# Mutating a minibinder against a Pandoraea pilus biosynthesis protein

The target is the toxin co-regulated pilus biosynthesis protein Q C-terminal domain-containing protein from Pandoraea.

Target sequence: MTGDTPAHSLSSAEVATSKWEVLQGASLQDGLKRWADAMGYELVWDAPYDFPIRASLVFDGDFVAAVTKLFDAYRDAGRPLQVDIYKEQRLVRVFPQDDVAYE

Starting binder: SMLRILRRIRRAKREGWRVRLIPPDKDSNNPRMLYLVRFVDPKGESVYVAILKKTGKEVEKLLKELQ

This is the structural model for those sequences.
């Protein structure tokens, strides 16, 4: 016997899924919230607007890759949202492309 | 401005808010990625403010001073 699989928790770095779906009928914020919740991420939606998901889509890769691809697709379609991912803090922030930070 | 956020932090701490700095990941390759300051009011509601890296370093110093 190769030994018990000890009851070790899967960290966010150890969890990799190959498929991430967004479904027509939800909003972008709702779709991302589902992904964030599944990974134990806090979602900070720092934009005053949202967009409907017009067609079901599937992305591959880990969480960071999937989120990046999702928002790249929206920017390619002219929706000016940016996303920052703080893996160590398990937080994802969505904000307008032209947002201004405190200096 | 940097001074504005530092004064806001001092005021928030005096008024019983919790204030936490959220830096970019240590291994981040994105030089434009911002620091976040999380302000949690006494009822538990959070407000996030995005700040530049140089301001984040000053906030880090202030929070250590106020511990």
């Amino acid at each position: 016997m190769t030994g018990d699989t000890p009851a070790h928790s899967l960290s966010s770095a150890e969890v990799a899924t190959s498929k991430w779906e967004v479904l027509q009928g939800a909003s972008l914020q709702d779709g991302l919230k589902r992904w964030a919740d599944a990974m134990g991420y806090e979602l900070v939606w720092d934009a005053p607007y949202d967009f409907p998901i017009r067609a079901s889509l599937v992305f591959d890769g880990d969480f960071v890759a999937a989120v990046t691809k999702l928002f790249d697709a929206y920017r390619d379609a002219g929706r000016p949202l940016q996303v920052d991912i703080y893996k160590e803090q398990r937080l994802v922030r969505v904000f307008p492309q032209d947002d201004v930070a405190y200096e | 401005s940097m001074l504005r956020i530092l004064r806001r932090i001092r005021r928030a701490k005096r008024e019983g808010w919790r204030v936490r700095l959220i830096p970019p990941d240590k291994d981040s390759n994105n030089p434009r990625m911002l620091y976040l300051v999380r302000f949690v009011d006494p009822k538990g509601e959070s407000v996030y403010v995005a700040i530049l890296k140089k301001t984040g370093k000053e906030v880090e110093k202030l929070l250590k001073e106020l511990q």

All structures and outcomes here are a model's predictions, unverified by experiment.

1. Would Tyr48His be expected to disrupt binding? Yes, severely, compared with the reference (the best design so far, here the starting binder). Tyr48, on the binder's third strand, hydrogen-bonds to the target's Glu42 and rests against its Val44 and Leu91. With histidine, the model cannot place the binder reliably. The shorter, more polar ring probably cannot serve both the acid and the hydrophobic patch.

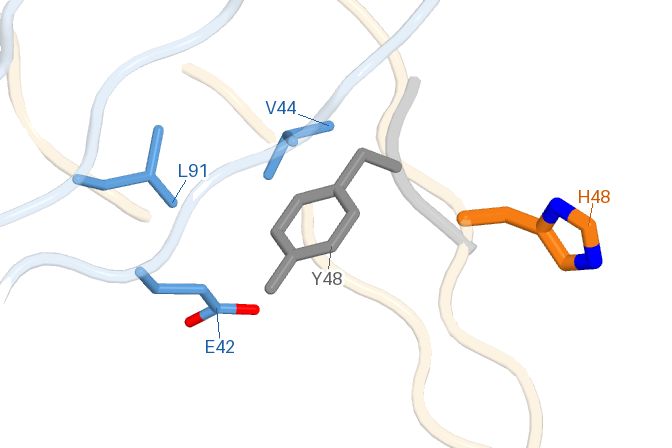
Tyr48His laid onto the earlier pose near target Glu42, Val44 and Leu91, with the old side chain gray, the new one orange and target residues blue. Here and below, any dashes link polar atoms that lie close in one sampled model; the text follows the consensus of the predictions, so the two can differ.

2. What is the expected outcome of Asn30Gln, Ala50Gly and Ile51Leu together? Binding is likely much impaired, and no dependable complex emerges. In the reference, the binder's Asn30 only grazes target Asp84, while Ala50 pairs its backbone with target Tyr102 and Ile51 leans on that residue. Glycine may loosen the binder's third strand, but the effects cannot be separated.

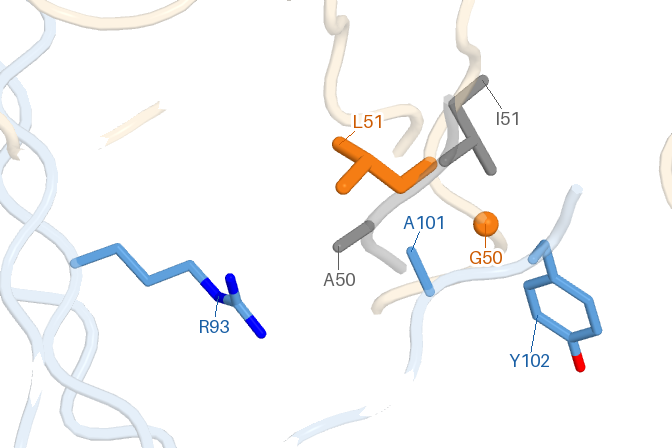
Ile51Leu and Ala50Gly laid onto the earlier pose, with target Arg93, Ala101 and Tyr102.

3. Does Ile22Thr strengthen predicted binding? No, it gets much weaker, and the binder's placement becomes uncertain. Ile22, on the first strand, sits against the target's Tyr86 and Gln89. Threonine keeps the branched shape but is smaller and polar, so it probably covers the aromatic ring poorly.

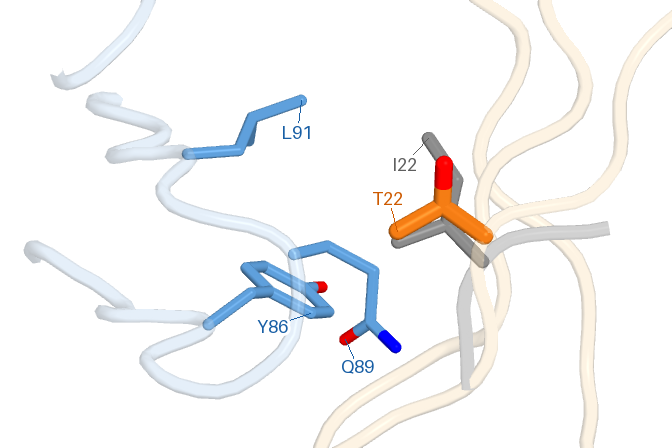
Ile22Thr beside target Tyr86, Gln89 and Leu91.

4. Would Leu52Thr hurt the binder's predicted grip? No, it would improve it. Leu52, in the loop after the third strand, touches the target's terminal Tyr102 and Glu103, with a backbone hydrogen bond to Tyr102. Threonine shifts that backbone pairing to Glu103 and adds a hydrogen bond to its main chain. A small polar residue seems to suit this tail, and the variant becomes the reference.

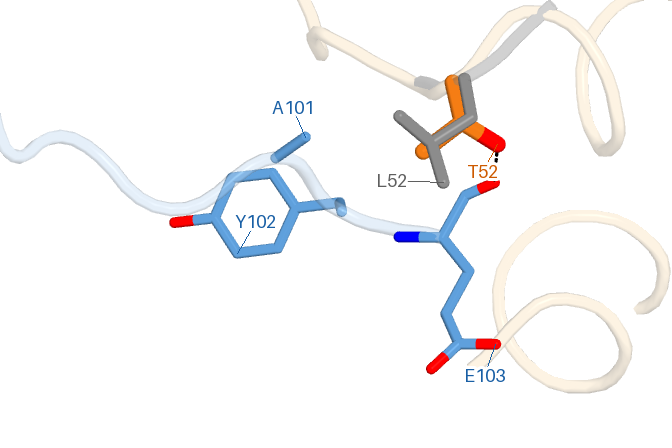
Leu52Thr with target Ala101, Tyr102 and Glu103.

5. Do Met33Ala, Ser46Arg and Ile51Val together impair modelled binding? No, they improve it. In the binder's long loop, Met33 lies across target Asp84, Ile85 and Tyr86, whereas alanine touches only Asp84. On the third strand, Arg46 forms a salt bridge to target Glu42 where serine had no lasting contact, and Val51 gives up isoleucine's contact with the target's tail. The loop also loses some contacts with target Glu88, while its Asn29 now hydrogen-bonds to the backbone of target Val83 and Ile85. No single mutation can be credited, and all three carry forward.

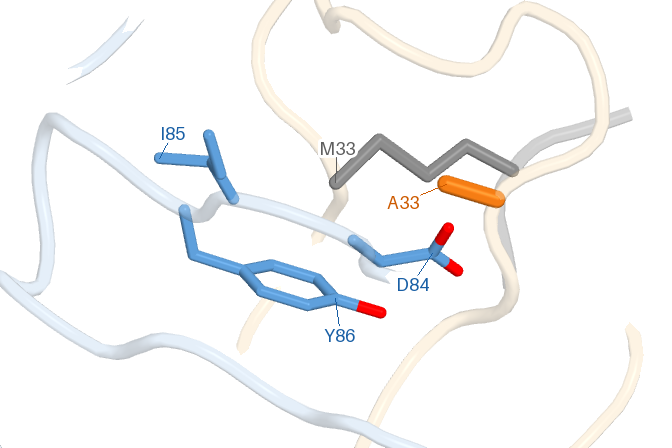
Met33Ala with target Asp84, Ile85 and Tyr86.

6. Good or bad for predicted binding: Leu36Arg? Very bad. Leu36, on the second strand, nestles among the target's Tyr86, Leu91 and Arg93. With arginine, the model finds no convincing complex, plausibly because a long, positive side chain is forced into a largely hydrophobic spot beside another positive charge.

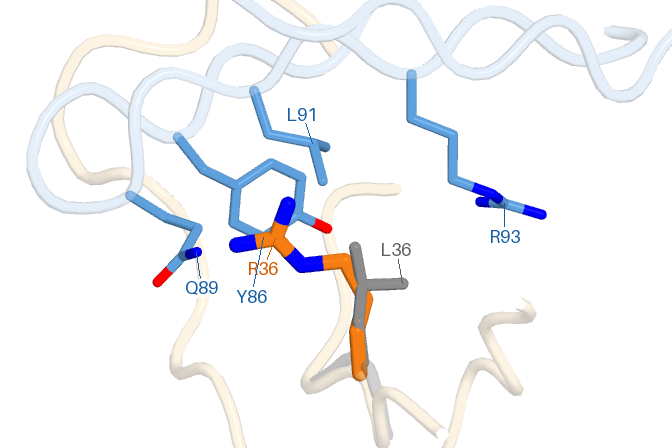
Leu36Arg laid onto the earlier pose, with target Tyr86, Gln89, Leu91 and Arg93.

7. Would Asn29Ile, Ala33Arg and Tyr48His together be expected to disrupt binding? Yes, severely. Ile29 cannot make asparagine's side-chain hydrogen bonds and only brushes the target, while Arg33 loses alanine's contact with target Asp84. His48 still touches target Val44 and Leu91 but not Glu42, which gains a salt bridge from the binder's Arg38. The blame cannot be divided, though Tyr48His also fares poorly alone.

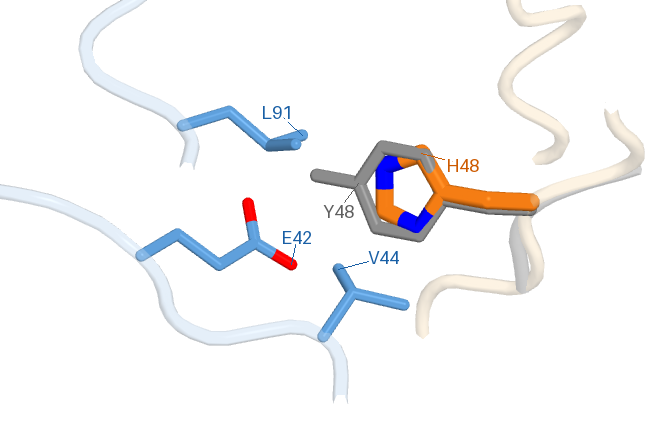
Tyr48His with target Glu42, Val44 and Leu91.

8. What is the expected outcome of Asn29Asp? Binding is likely much impaired. The hydrogen bonds to the backbone of target Val83 and Ile85 vanish, and the binder's Asn30 and Ala33 come away from target Asp84. Aspartate has nearly asparagine's shape, but it cannot donate a side-chain hydrogen bond, and Asp84 may repel it.

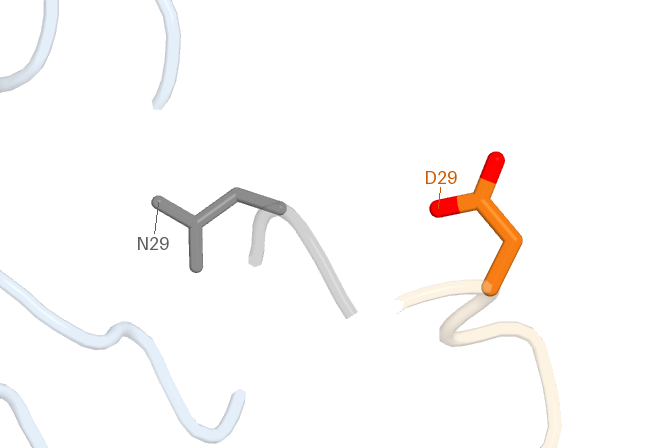
Asn29Asp, with the old binder laid onto the new pose and no target residue close enough to draw.

9. Does Tyr48Asn strengthen predicted binding? No, it gets much weaker. Asparagine loses the hydrogen bond to target Glu42 and scarcely reaches Val44 and Leu91. The binder's Arg38 again picks up a salt bridge to Glu42, without rescuing the design. As with histidine, polarity seems no substitute for tyrosine's reach and broad ring.

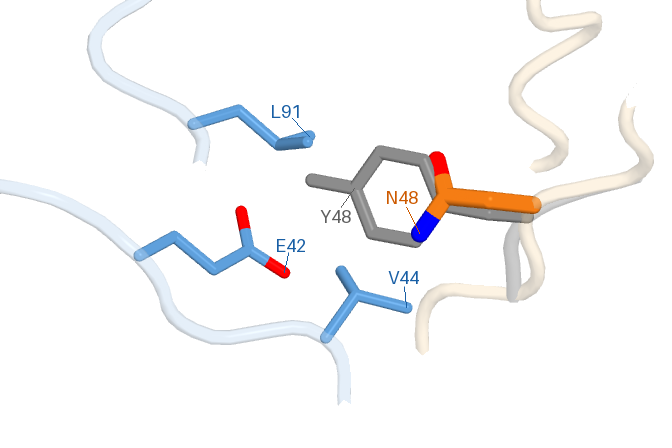
Tyr48Asn with target Glu42, Val44 and Leu91.

10. Would Leu36Ala hurt the binder's predicted grip? Yes, greatly, leaving no reliable placement. Alanine brings no charge, but it is probably too short to fill the space leucine occupies among the target's Tyr86, Leu91 and Arg93. Being nonpolar is apparently not enough here.

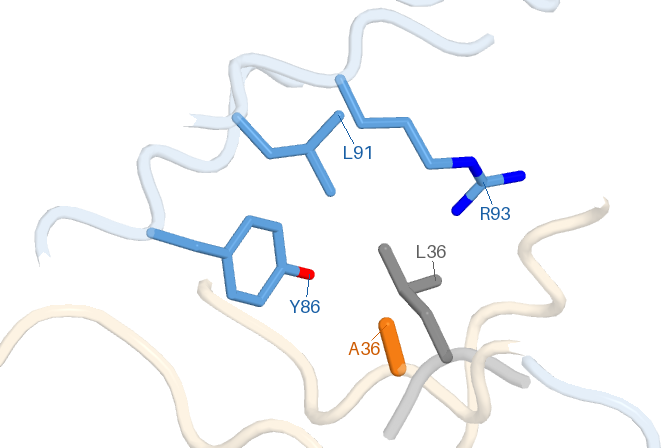
Leu36Ala with target Tyr86, Leu91 and Arg93.

11. Does Asn30His impair modelled binding? Yes, heavily. In the current reference, the binder's Asn30 hydrogen-bonds to target Asp84, whereas histidine only skims Gln82 and Asp84. The neighboring Asn29 also loses its hold on the target's backbone, suggesting that the bulkier ring unseats this stretch of loop.

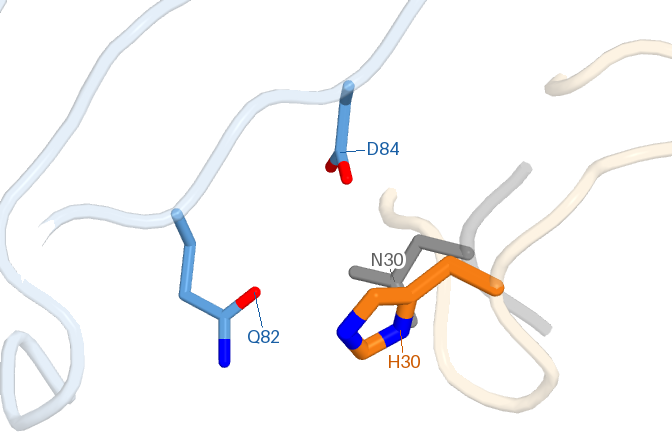
Asn30His with target Gln82 and Asp84.

12. Good or bad for predicted binding: Leu34Ala? Good. This loop residue hydrogen-bonds to target Tyr86 through its backbone, which alanine does equally well. Elsewhere, the binder's Thr52 regains backbone pairing with target Tyr102, and Thr55 re-engages Glu103. Removing bulk may let the target's tail settle against the binder. The variant becomes the reference.

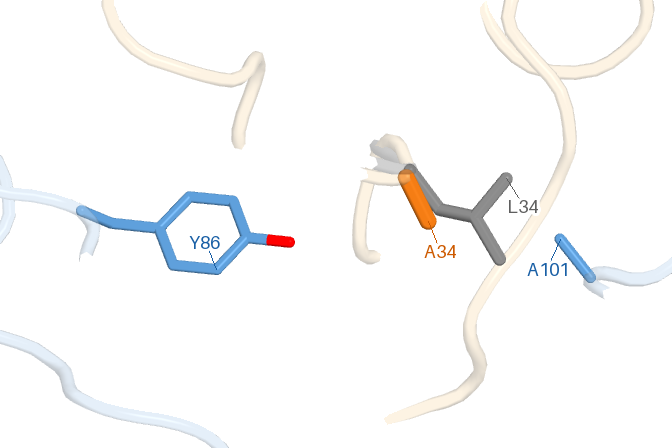
Leu34Ala with target Tyr86 and Ala101.

13. Would Val37Ile be expected to disrupt binding? No, it enhances it, and the mutation is kept. Neither residue makes lasting contact with the target from this second-strand position, so contacts do not explain the gain. The extra carbon might improve packing within the binder.

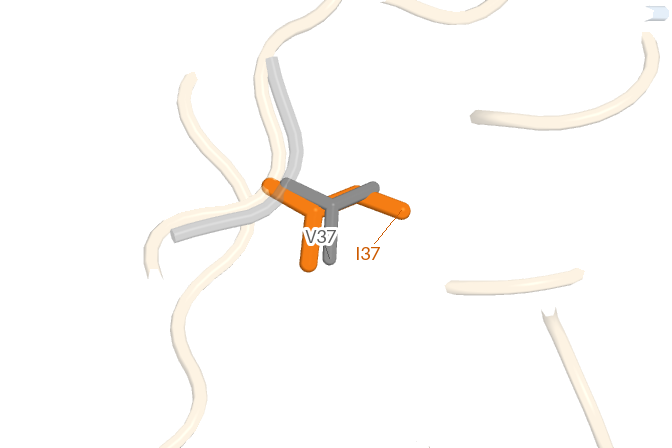
Val37Ile, with no target residue close enough to draw.

14. What is the expected outcome of Ala34Leu, Arg46Val and Ala50Phe together? Binding is likely much impaired, with no trustworthy complex. Leu34 reverses an earlier gain, and Val46 cannot form the salt bridge to target Glu42. Phe50 puts a large ring where the binder's backbone pairs with target Tyr102. Crowding is plausible, but any of the three could contribute.

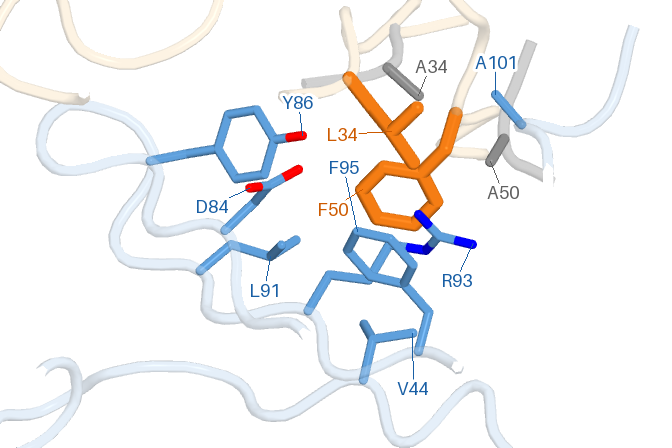
Ala50Phe and Ala34Leu, with target residues including Tyr86, Leu91, Arg93 and Ala101.

15. Does Asp25Asn strengthen predicted binding? No, it gets much weaker, even though it removes a negative charge near target Glu88. Asp25, in the long loop, hydrogen-bonds to the backbone of target Lys87 and Glu88. Asparagine merely touches Glu88, and the binder's Asp27 loses its salt bridge to Lys87. The carboxylate probably caps backbone NH groups at this helical turn, outweighing the repulsion.

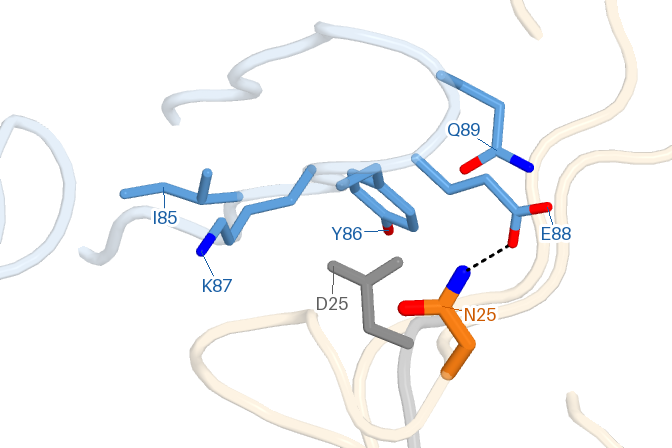
Asp25Asn with target Tyr86, Lys87, Glu88 and their neighbors.

16. Would Asn30Gln alone hurt the binder's predicted grip? Yes, greatly. The longer glutamine gives up the hydrogen bond to target Asp84 and bonds instead to the backbone of Val83 and Ile85, which the binder's Asn29 lets go. It seems to take its neighbor's job while leaving its own undone.

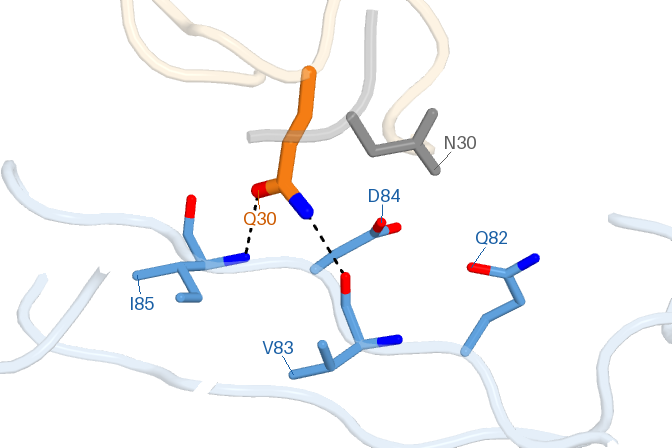
Asn30Gln with target Gln82, Val83, Asp84 and Ile85.

17. Does Ala33Lys impair modelled binding? Yes, heavily. Lysine keeps alanine's contact with target Asp84, reaches Tyr86 and hydrogen-bonds to the backbone of Ile85. However, the binder's Asn29 loses its bonds to the target's backbone, and Met2 loses its pairing with target Glu103. Long side chains here may compete with Asn29, whose bonds first appear in the trial that removes Met33.

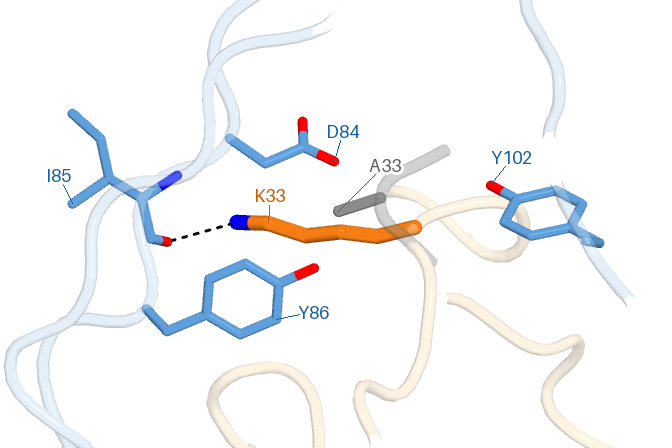
Ala33Lys with target Asp84, Ile85, Tyr86 and Tyr102.

18. Good or bad for predicted binding: Leu36Phe? Very bad, and the model cannot settle on a complex. Phenylalanine is hydrophobic, but its rigid ring may not fit among the target's Tyr86, Leu91 and Arg93. Together with arginine and alanine, it points to a site that demands leucine's size and shape.

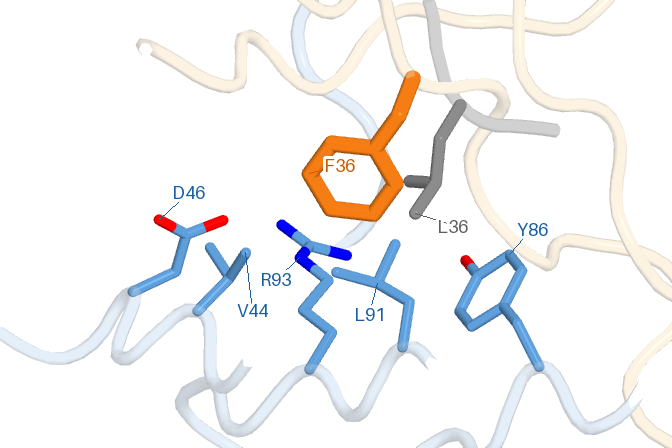
Leu36Phe with target Val44, Asp46, Tyr86, Leu91 and Arg93.

The best design overall comes from trial 13 and carries Met33Ala, Leu34Ala, Val37Ile, Ser46Arg, Ile51Val and Leu52Thr. It is predicted to bind far better than the starting binder, with a confidently modelled interface.

Final binder: SMLRILRRIRRAKREGWRVRLIPPDKDSNNPRAAYLIRFVDPKGERVYVAVTKKTGKEVEKLLKELQ

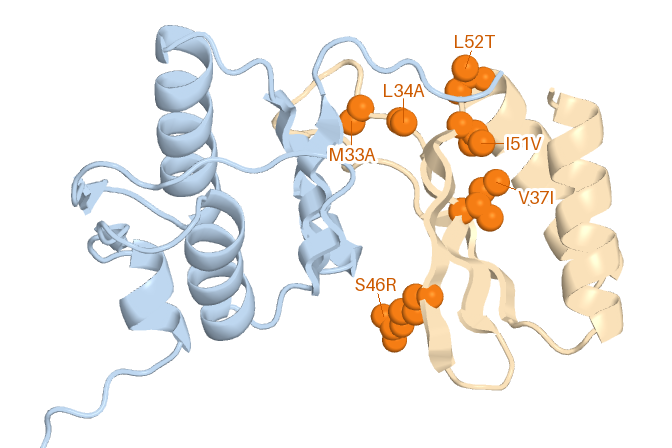
The whole final complex, with the target pale blue, the binder pale orange and side chains that differ from the start as orange spheres.

Against this target, the predictions favor well-fitted hydrophobic side chains over its Val44, Tyr86 and Leu91, supplied by the binder's Ile22, Leu36 and Tyr48. Tyr48 also hydrogen-bonds to target Glu42, alongside a salt bridge from the binder's Arg46. Smaller or more polar replacements at 22, 36 and 48 are best avoided, as is an aromatic ring at 36.

In the binder's long loop, the predictions favor short, precisely matched polar residues: Asp25 for the backbone of target Lys87 and Glu88, Asn29 for the backbone of Val83 and Ile85, and Asn30 for Asp84. Even close chemical relatives fare poorly. Binder positions 33 and 34 do best as alanine, and the target's tail appears to suit backbone pairing with the binder's Ala50 and a small polar Thr52. Above all, the predictions disfavor longer loop side chains that gain contacts at the expense of a neighbor's hydrogen bonds.